Fitting a nanobody to an archaeal MIP18-like protein

A polar protein surface is already well served by water, so a binder has to replace the interactions it displaces. That is the problem on this MIP18 family-like domain-containing protein from Archaea, where the site spreads charged, amide and a few greasy side chains over strands, helices and loops. Nothing here has been assayed: the structures and all effects on binding are a model's predictions.

The target sequence is: MSMRQKRLQRRVLNVIRGWNDAHGTPLQNLIEGMEISDDATLTLHVCPSRPHCPCCLYDLQNLRENLLNTKGVERVQLEIVGIPDASRWTRTLNEE

The starting nanobody is: QLQLVESGGGLVQAGGSLRLSCTASGRTNDMGWFRQGPGKEREFVASISWSGDSTYYADSVKGRFTISRDNAKNTLYLQMNSLKSEDTAVYYCAKIIRLPGTEEPPSPGAVSVWGKGTRVTVSS

Backbone model:
């Protein structure tokens, strides 16, 4: 992984550190993994705290938009893990 | 919210052994132990992957400490042998954000959830 990717990774973690979900949980607590590709696609692996809560989906949509506005990030993919409906959440969050 | 609760800390003589435990209230992933000595910054001790197949140790504890996990009990362990006074610290259980392509130890900034800590004091 390049020094530029390491710097971008650190910048992304700083952005996430400032965000909480609608239930007061820091969004960093929900992140299980992060990948940054050579084309500056950011992929986050997220386990939502409440798998049936629509407000948690909205919080993640807002996070995705803020990450897209982060310097050096070209694309953002949120991969939902650890809940029964993970595939539907993943499709919904990454739609345009 | 996920909570991490450590136990097993205490007072032990140099050369002795101690086993720390960390119970998680929910879903975990890669996990680790960090420690903070008096007047020092929090530093990495050991980490273990979700599967248990990959472990990493700080140079200062390699060969003396063993990290392990029991996913059925949602529990992380740190077996500490040949303890030295330099091992005196508050030990923290941590859920670690998986970050690719690095051979460096995880930094505190890559921790998603911290435990409350358990104190280990090694007397000479």
């Amino acid at each position: 992984m390049s020094m530029r990717q390491k710097r971008l990774q650190r910048r992304v973690l700083n952005v996430i550190r400032g965000w909480n979900d609608a239930h007061g949980t820091p969004l960093q607590n929900l992140i299980e993994g992060m990948e940054i590709s050579d084309d500056a696609t950011l992929t986050l692996h997220v386990c939502p705290s409440r798998p049936h809560c629509p407000c948690c989906l909205y919080d993640l949509q807002n996070l995705r938009e803020n990450l897209l506005n982060t310097k050096g990030v070209e694309r953002v993919q949120l991969e939902i893990v650890g809940i029964p409906d993970a595939s539907r959440w993943t499709r919904t969050l990454n739609e345009e | 919210q996920l909570q991490l609760v450590e136990s097993g800390g205490g007072l032990v003589q140099a050369g002795g052994s101690l086993r720390l435990s960390c119970t998680a209230s929910g879903r975990t992933n890669d996990m680790g132990w960090f420690r903070q000595g008096p007047g020092k910054e929090r530093e990495f001790v050991a980490s273990i992957s979700w599967s248990g197949d990959s472990t990493y140790y700080a140079d200062s504890v390699k060969g003396r400490f063993t990290i392990s996990r029991d996913n059925a009990k949602n529990t992380l362990y740190l077996q500490m042998n040949s303890l030295k006074s330099e091992d005196t610290a508050v030990y923290y259980c941590a859920k670690i954000i998986r970050l690719p392509g690095t051979e460096e130890p995880p930094s505190p900034g890559a921790v998603s959830v911290w435990g409350k800590g358990t104190r280990v004091t090694v007397s000479s």

Residues are numbered sequentially along each chain, not by an antibody scheme. Every swap is in the binder, and each mutant is compared with the current lead, the best design so far.

What happens when p.Asn29Asp and p.Val113Gln are made together? Binder Asn29 hydrogen-bonds to target Glu32, while binder Val113 rests on the target's own Asn29. The pair is predicted to be very harmful, leaving no reliable bound arrangement. Placing one carboxylate beside another could be repulsive, and glutamine may pack worse than valine, but the two effects cannot be separated.

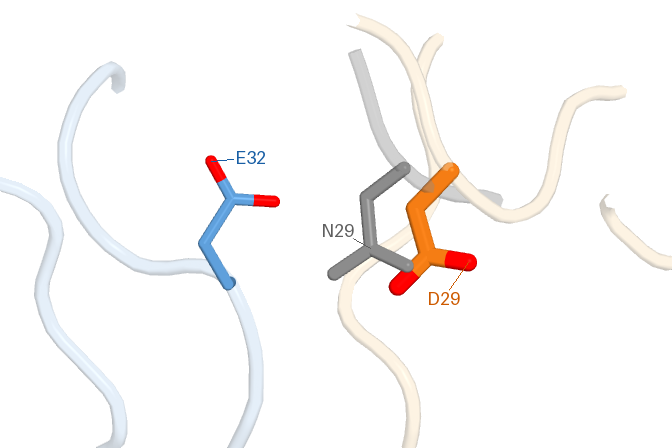
The p.Asn29Asp swap beside target Glu32, with the old side chain in gray, the new one in orange and the target in blue. Each close-up shows one of several predicted models, with close polar atoms joined by dashes; a bond that most other predictions lack is treated as absent in the text.

What does p.Lys95Asn do? Binder Lys95 forms a salt bridge with Glu32, on a target strand. This mutant is predicted to be very harmful, and the model cannot place it with confidence. Asparagine is shorter and neutral, so it probably lacks both the reach and the charge to partner the glutamate.

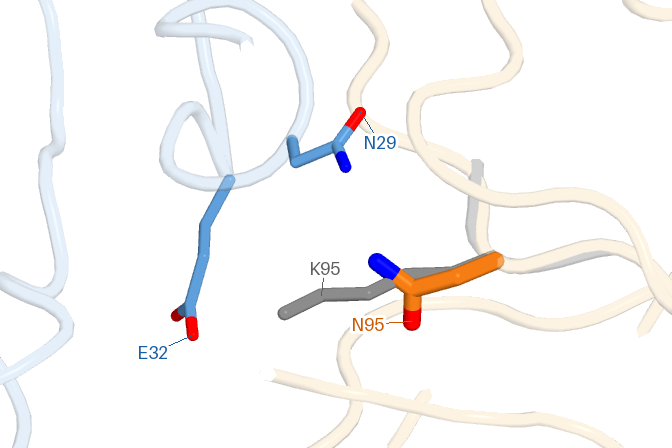
The p.Lys95Asn swap, laid onto the earlier pose, near target Asn29 and Glu32.

How does p.Ile97Val fare? Binder Ile97, in the long third binding loop, nestles against target Gln28, Ile31 and Gly33. Removing just one carbon is predicted to be highly harmful, with no convincing complex. The isoleucine may fill a space that valine leaves partly empty.

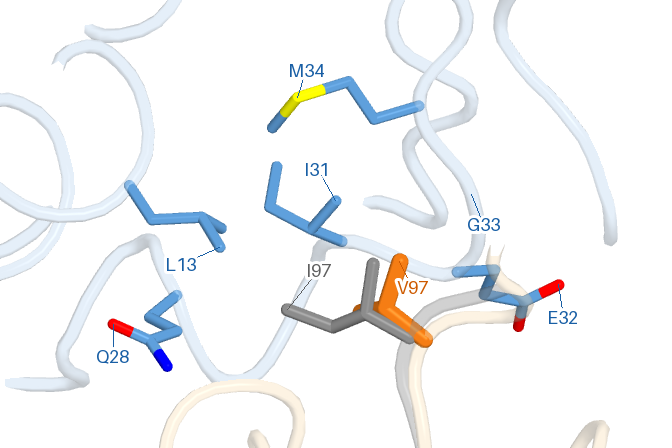
The p.Ile97Val swap, overlaid on the earlier pose, among target residues including Gln28, Ile31 and Gly33.

What about p.Leu99Tyr? Binder Leu99 lies against Gln9 on a target helix and Met34 on the strand. The swap is predicted to be very harmful, and the binder's position becomes uncertain. A plausible reading is that this spot suits a compact aliphatic group better than a broad, rigid ring.

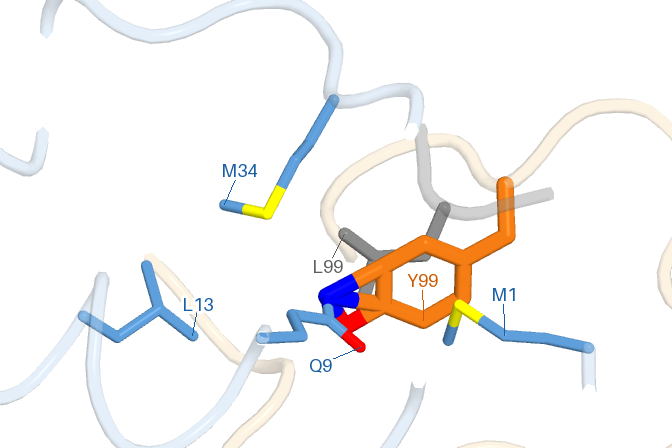
The p.Leu99Tyr swap with target Met1, Gln9, Leu13 and Met34.

How does a ring compare at position 97, through p.Ile97Phe? The current lead still has isoleucine against target Gln28, Ile31 and Gly33. Phenylalanine is predicted to be strongly harmful and yields no dependable pose. With both a smaller and a larger hydrophobic residue losing, shape seems to matter more here than greasiness alone.

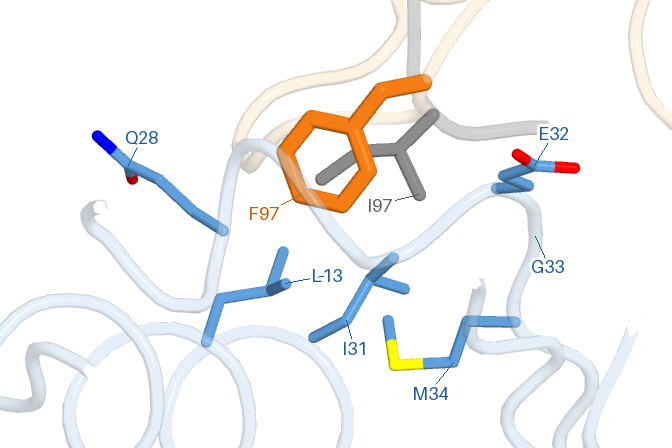
The p.Ile97Phe swap beside target Leu13, Gln28 and Ile31 through Met34.

What follows from p.Trp50Arg? Binder Trp50 has no consistent contact with the target. The swap is predicted to be helpful, and this mutant becomes the current lead. Arg50 joins binder Arg27 and Lys95 in salt-bridging target Glu32. Meanwhile, binder Arg27 loses touch with target Gly82, and binder Asn29 loses its hydrogen bond to Glu32. The added charge pairing apparently outweighs those losses.

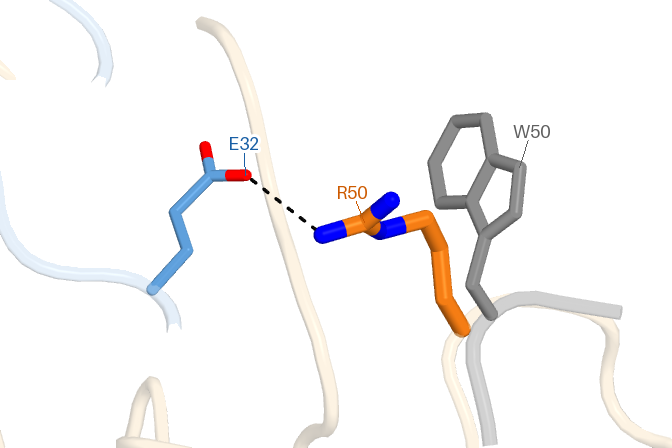
The p.Trp50Arg swap next to target Glu32.

With Arg50 carried forward, what does p.Ser112Arg bring? Binder Ser112 sits against Asn29, in a helical stretch of the target. This arginine is predicted to be very harmful, and no trustworthy pose emerges. A long, charged side chain may be hard to accommodate where little serine fits.

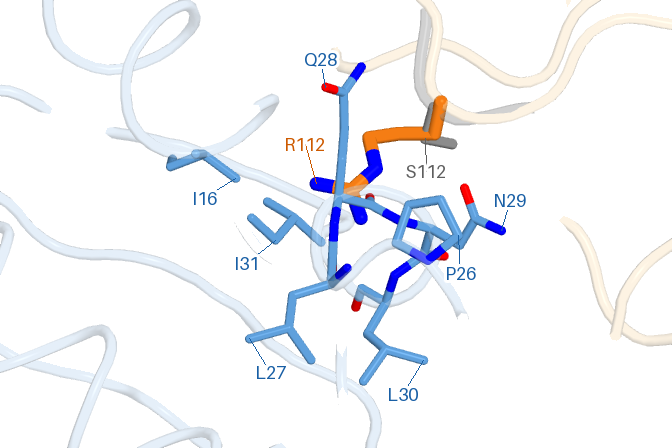
The p.Ser112Arg swap, laid onto the earlier pose, near target Ile16 and Pro26 through Ile31.

And what of p.Ser112Tyr? It replaces the same serine, beside target Asn29, while keeping a hydroxyl group. It too is predicted to be highly harmful, with the binder's placement unresolved. Since tyrosine is neutral, bulk is the simpler explanation for both results.

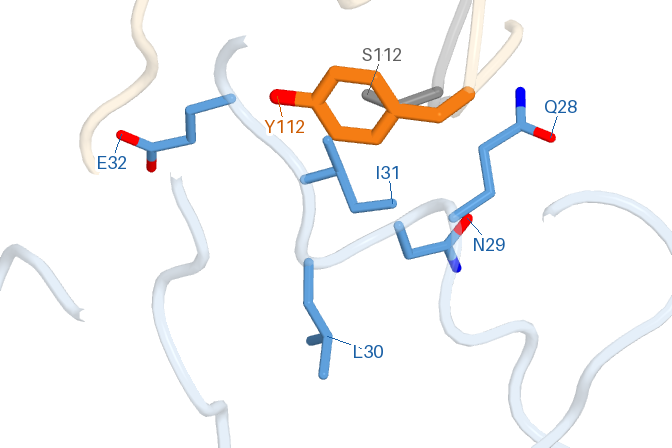
The p.Ser112Tyr swap, overlaid on the earlier pose, alongside target Gln28 through Glu32.

How do p.Arg50Lys and p.Val111Thr work as a pair? Binder Arg50 bridges to target Glu32, and binder Val111 only grazes target Gln28. The combination is predicted to be harmful. Lys50 makes no lasting contact, while Thr111 hydrogen-bonds through its backbone to Gln28. The missing salt bridge could explain the decline, but neither swap can be blamed individually.

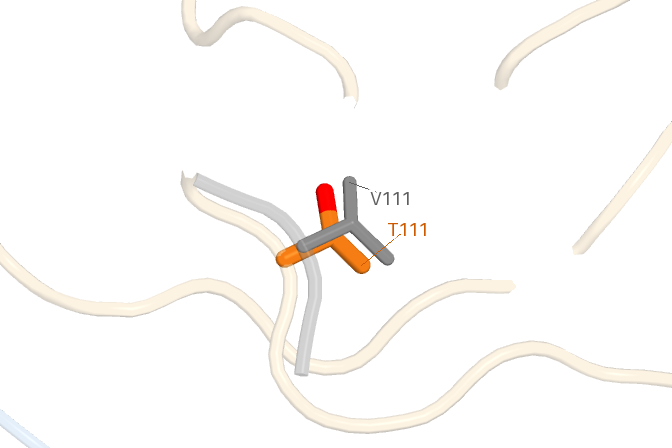
The p.Val111Thr swap, with no target residue near enough to draw.

What comes of p.Arg98Gln with p.Val111Gln? Binder Arg98 pairs its backbone with those of target Glu32 and Met34, and binder Val111 brushes target Gln28. Together the swaps are predicted to be very harmful, giving no well-defined complex. Glutamine can make the same backbone bonds, so the old contacts do not readily explain this.

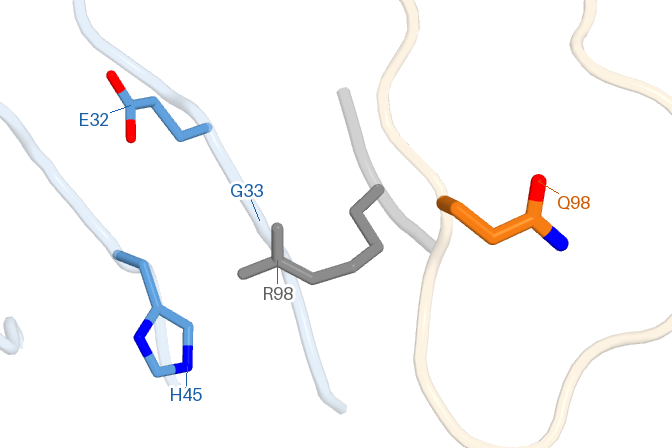
The p.Arg98Gln swap, laid onto the earlier pose, near target Glu32, Gly33 and His45.

What is the effect of p.Pro100Ile? Binder Pro100 leans on Glu35 of the target strand. Isoleucine is predicted to be helpful and joins Arg50 in the current lead. It keeps the Glu35 contact, packs against target Met34 and forms a backbone-to-backbone hydrogen bond with it. Proline has no amide hydrogen to donate, so replacing it probably lets the loop extend its pairing along the strand.

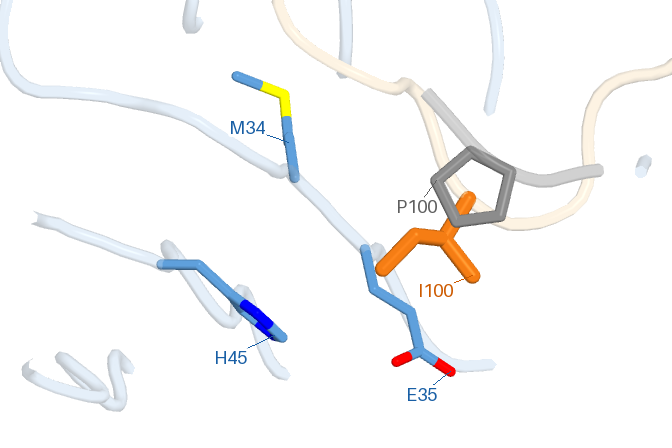
The p.Pro100Ile swap with target Met34, Glu35 and His45.

What do the neighboring swaps p.Gly109Glu and p.Ala110Leu do? The backbone of binder Gly109 hydrogen-bonds to target Arg17, and binder Ala110 skims target Leu13. The pair is predicted to be helpful, and both pass into the current lead. Glu109 hydrogen-bonds to target Gln9 and lies on Leu13, whereas Leu110 only brushes those two. Elsewhere, binder Ile100 gains contact with target Gly33 and His45, and binder Glu104 bonds to the backbone of target Met1. The whole loop may be better seated, though neither swap earns sole credit.

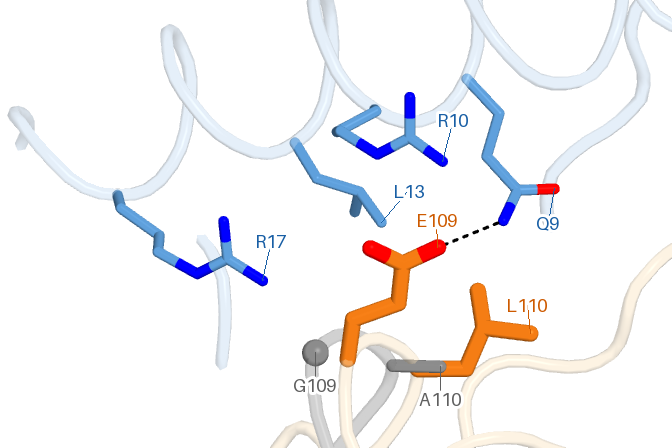
The p.Gly109Glu and p.Ala110Leu swaps near target Gln9, Arg10, Leu13 and Arg17.

How does p.Arg98Tyr compare? Binder Arg98 meets target Glu32 and Met34 through backbone hydrogen bonds. The mutant is predicted to be harmful. Tyrosine keeps those bonds and adds packing against target Glu32 and Gly33, but binder Ile100, Glu104 and Ser112 lose contacts with target Gly33, Met1 and Asn29, respectively. The ring may make room for itself at the expense of the surrounding loop.

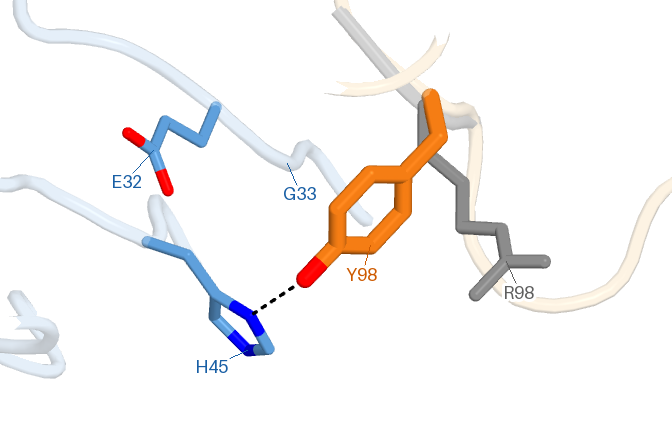
The p.Arg98Tyr swap beside target Glu32, Gly33 and His45.

Where does p.Ser112Asp leave the design? Binder Ser112 now touches both Gln28 and Asn29 of the target. Aspartate is predicted to be very harmful. It keeps both contacts and adds a backbone hydrogen bond to target Asn29, yet binder Val111 loses its bond to Gln28 and binder Val113 loses its packing against that asparagine. Even a modestly larger, charged group seems to unsettle this segment.

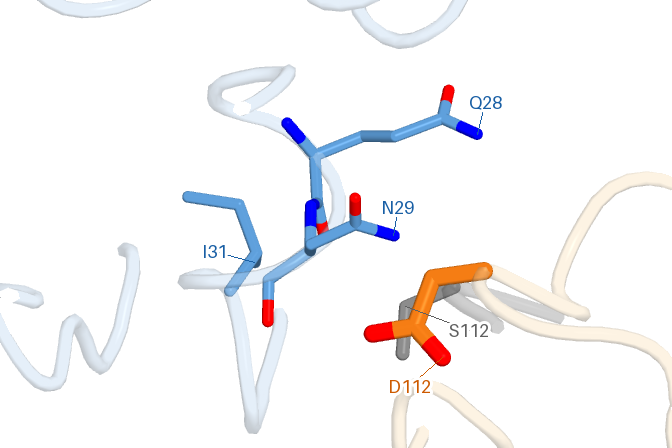
The p.Ser112Asp swap with target Gln28, Asn29 and Ile31.

What happens with p.Arg27Ser, in the first binding loop? Binder Arg27 salt-bridges target Glu32 and lies against it and target Cys47. The swap is predicted to be strongly harmful. Serine makes no sustained contact, presumably because it is too short to reach and has no charge to offer.

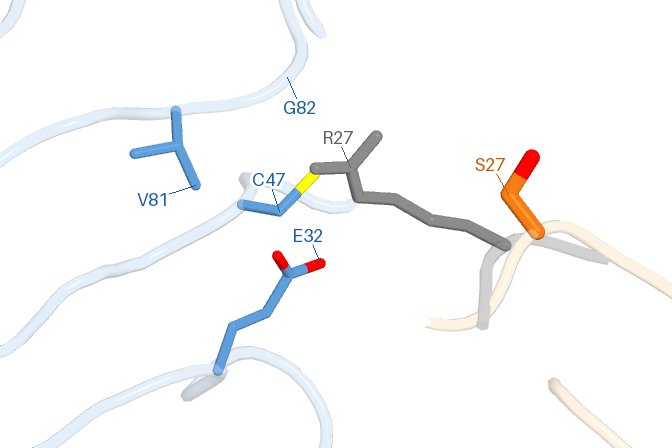
The p.Arg27Ser swap near target Glu32, Cys47, Val81 and Gly82.

What does p.Ile100Pro do in the loop as it now stands? Binder Ile100 touches target Gly33, Met34, Glu35 and His45, and bonds to the Met34 backbone. Restoring proline is predicted to be harmful. Only the Glu35 contact survives at this position. Binder Glu109 trades its bond to target Gln9 for a backbone bond to target Gln28, while binder Glu104 and Ser112 let go of target Met1 and Gln28. This supports the idea that strand pairing helps position the loop.

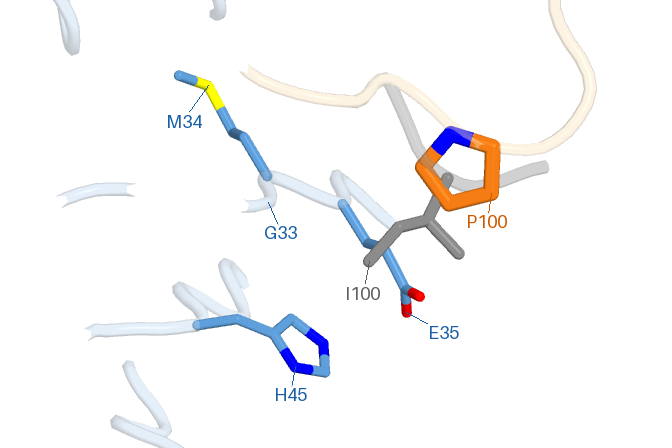
The p.Ile100Pro swap beside target Gly33, Met34, Glu35 and His45.

How does p.Arg50Lys behave alone? Binder Arg50 still forms its salt bridge with target Glu32. Lysine is predicted to be harmless, ranking about level, so the current lead keeps arginine. This time Lys50 holds the bridge, suggesting that either positive residue can serve. That casts some suspicion on p.Val111Thr in the earlier pair, although the binder has changed in between.

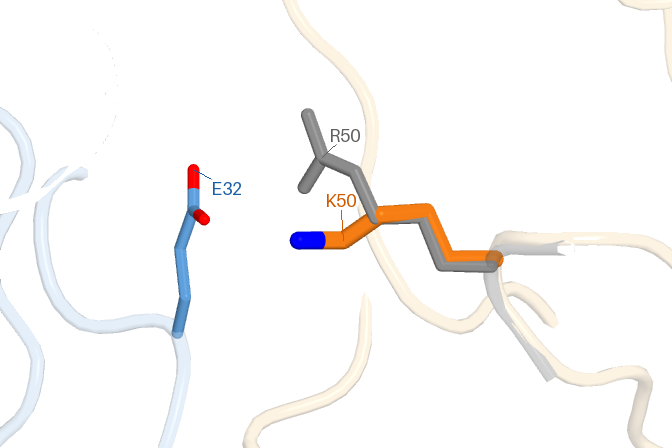
The p.Arg50Lys swap next to target Glu32.

What results from p.Arg98Leu with p.Leu99Phe? Binder Arg98 pairs with the backbone of target Glu32 and Met34, and binder Leu99 touches target Gln9 and Met34. The combination is predicted to be very harmful. Those contacts persist, and Phe99 also reaches target Met1 and Ile36. However, binder Ile100 leaves target Gly33, and binder Glu109 loses target Gln9 and Leu13. A ring at 99 may crowd the loop, consistent with the tyrosine result there, but Leu98 could contribute too.

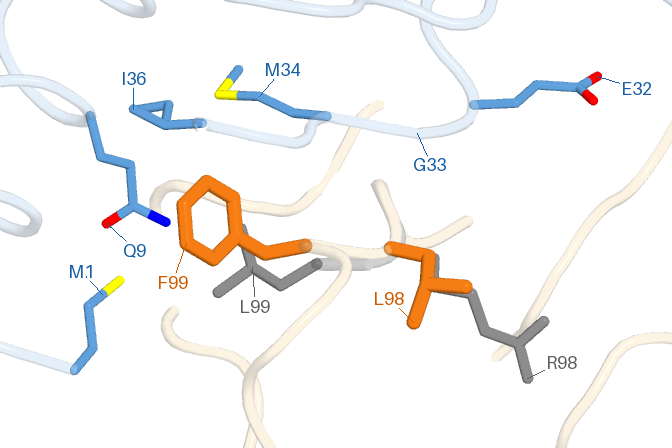
The p.Leu99Phe and p.Arg98Leu swaps among target Met1, Gln9, Glu32, Gly33, Met34 and Ile36.

The best design overall carries p.Trp50Arg, p.Pro100Ile, p.Gly109Glu and p.Ala110Leu. It is predicted to be far better than the start, with a confidently modelled interface.

Its sequence is: QLQLVESGGGLVQAGGSLRLSCTASGRTNDMGWFRQGPGKEREFVASISRSGDSTYYADSVKGRFTISRDNAKNTLYLQMNSLKSEDTAVYYCAKIIRLIGTEEPPSPELVSVWGKGTRVTVSS

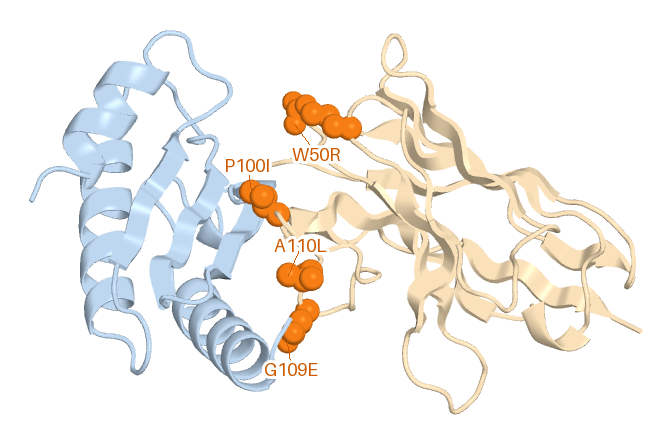
The whole final complex, with the target in pale blue, the binder in pale orange and side chains that differ from the start as orange spheres.

The predictions favor a binder that surrounds target Glu32 with long, positive side chains: Arg27, Lys95 and either arginine or lysine at 50. Along the target strand, they favor backbone pairing from binder Arg98 and Ile100, with aliphatic packing from Ile97, Leu99 and Ile100. Against the target's helices, they favor binder Glu109 and Leu110 as a pair, and a small, neutral Ser112 between Val111 and Val113.

They disfavor short, neutral replacements at binder positions 27 and 95, a smaller residue at 97, aromatic rings at 97 through 99, proline at 100, and bulk or charge at 112. On this target, the predictions favor side chains that add contacts while leaving the rest of the long loop seated.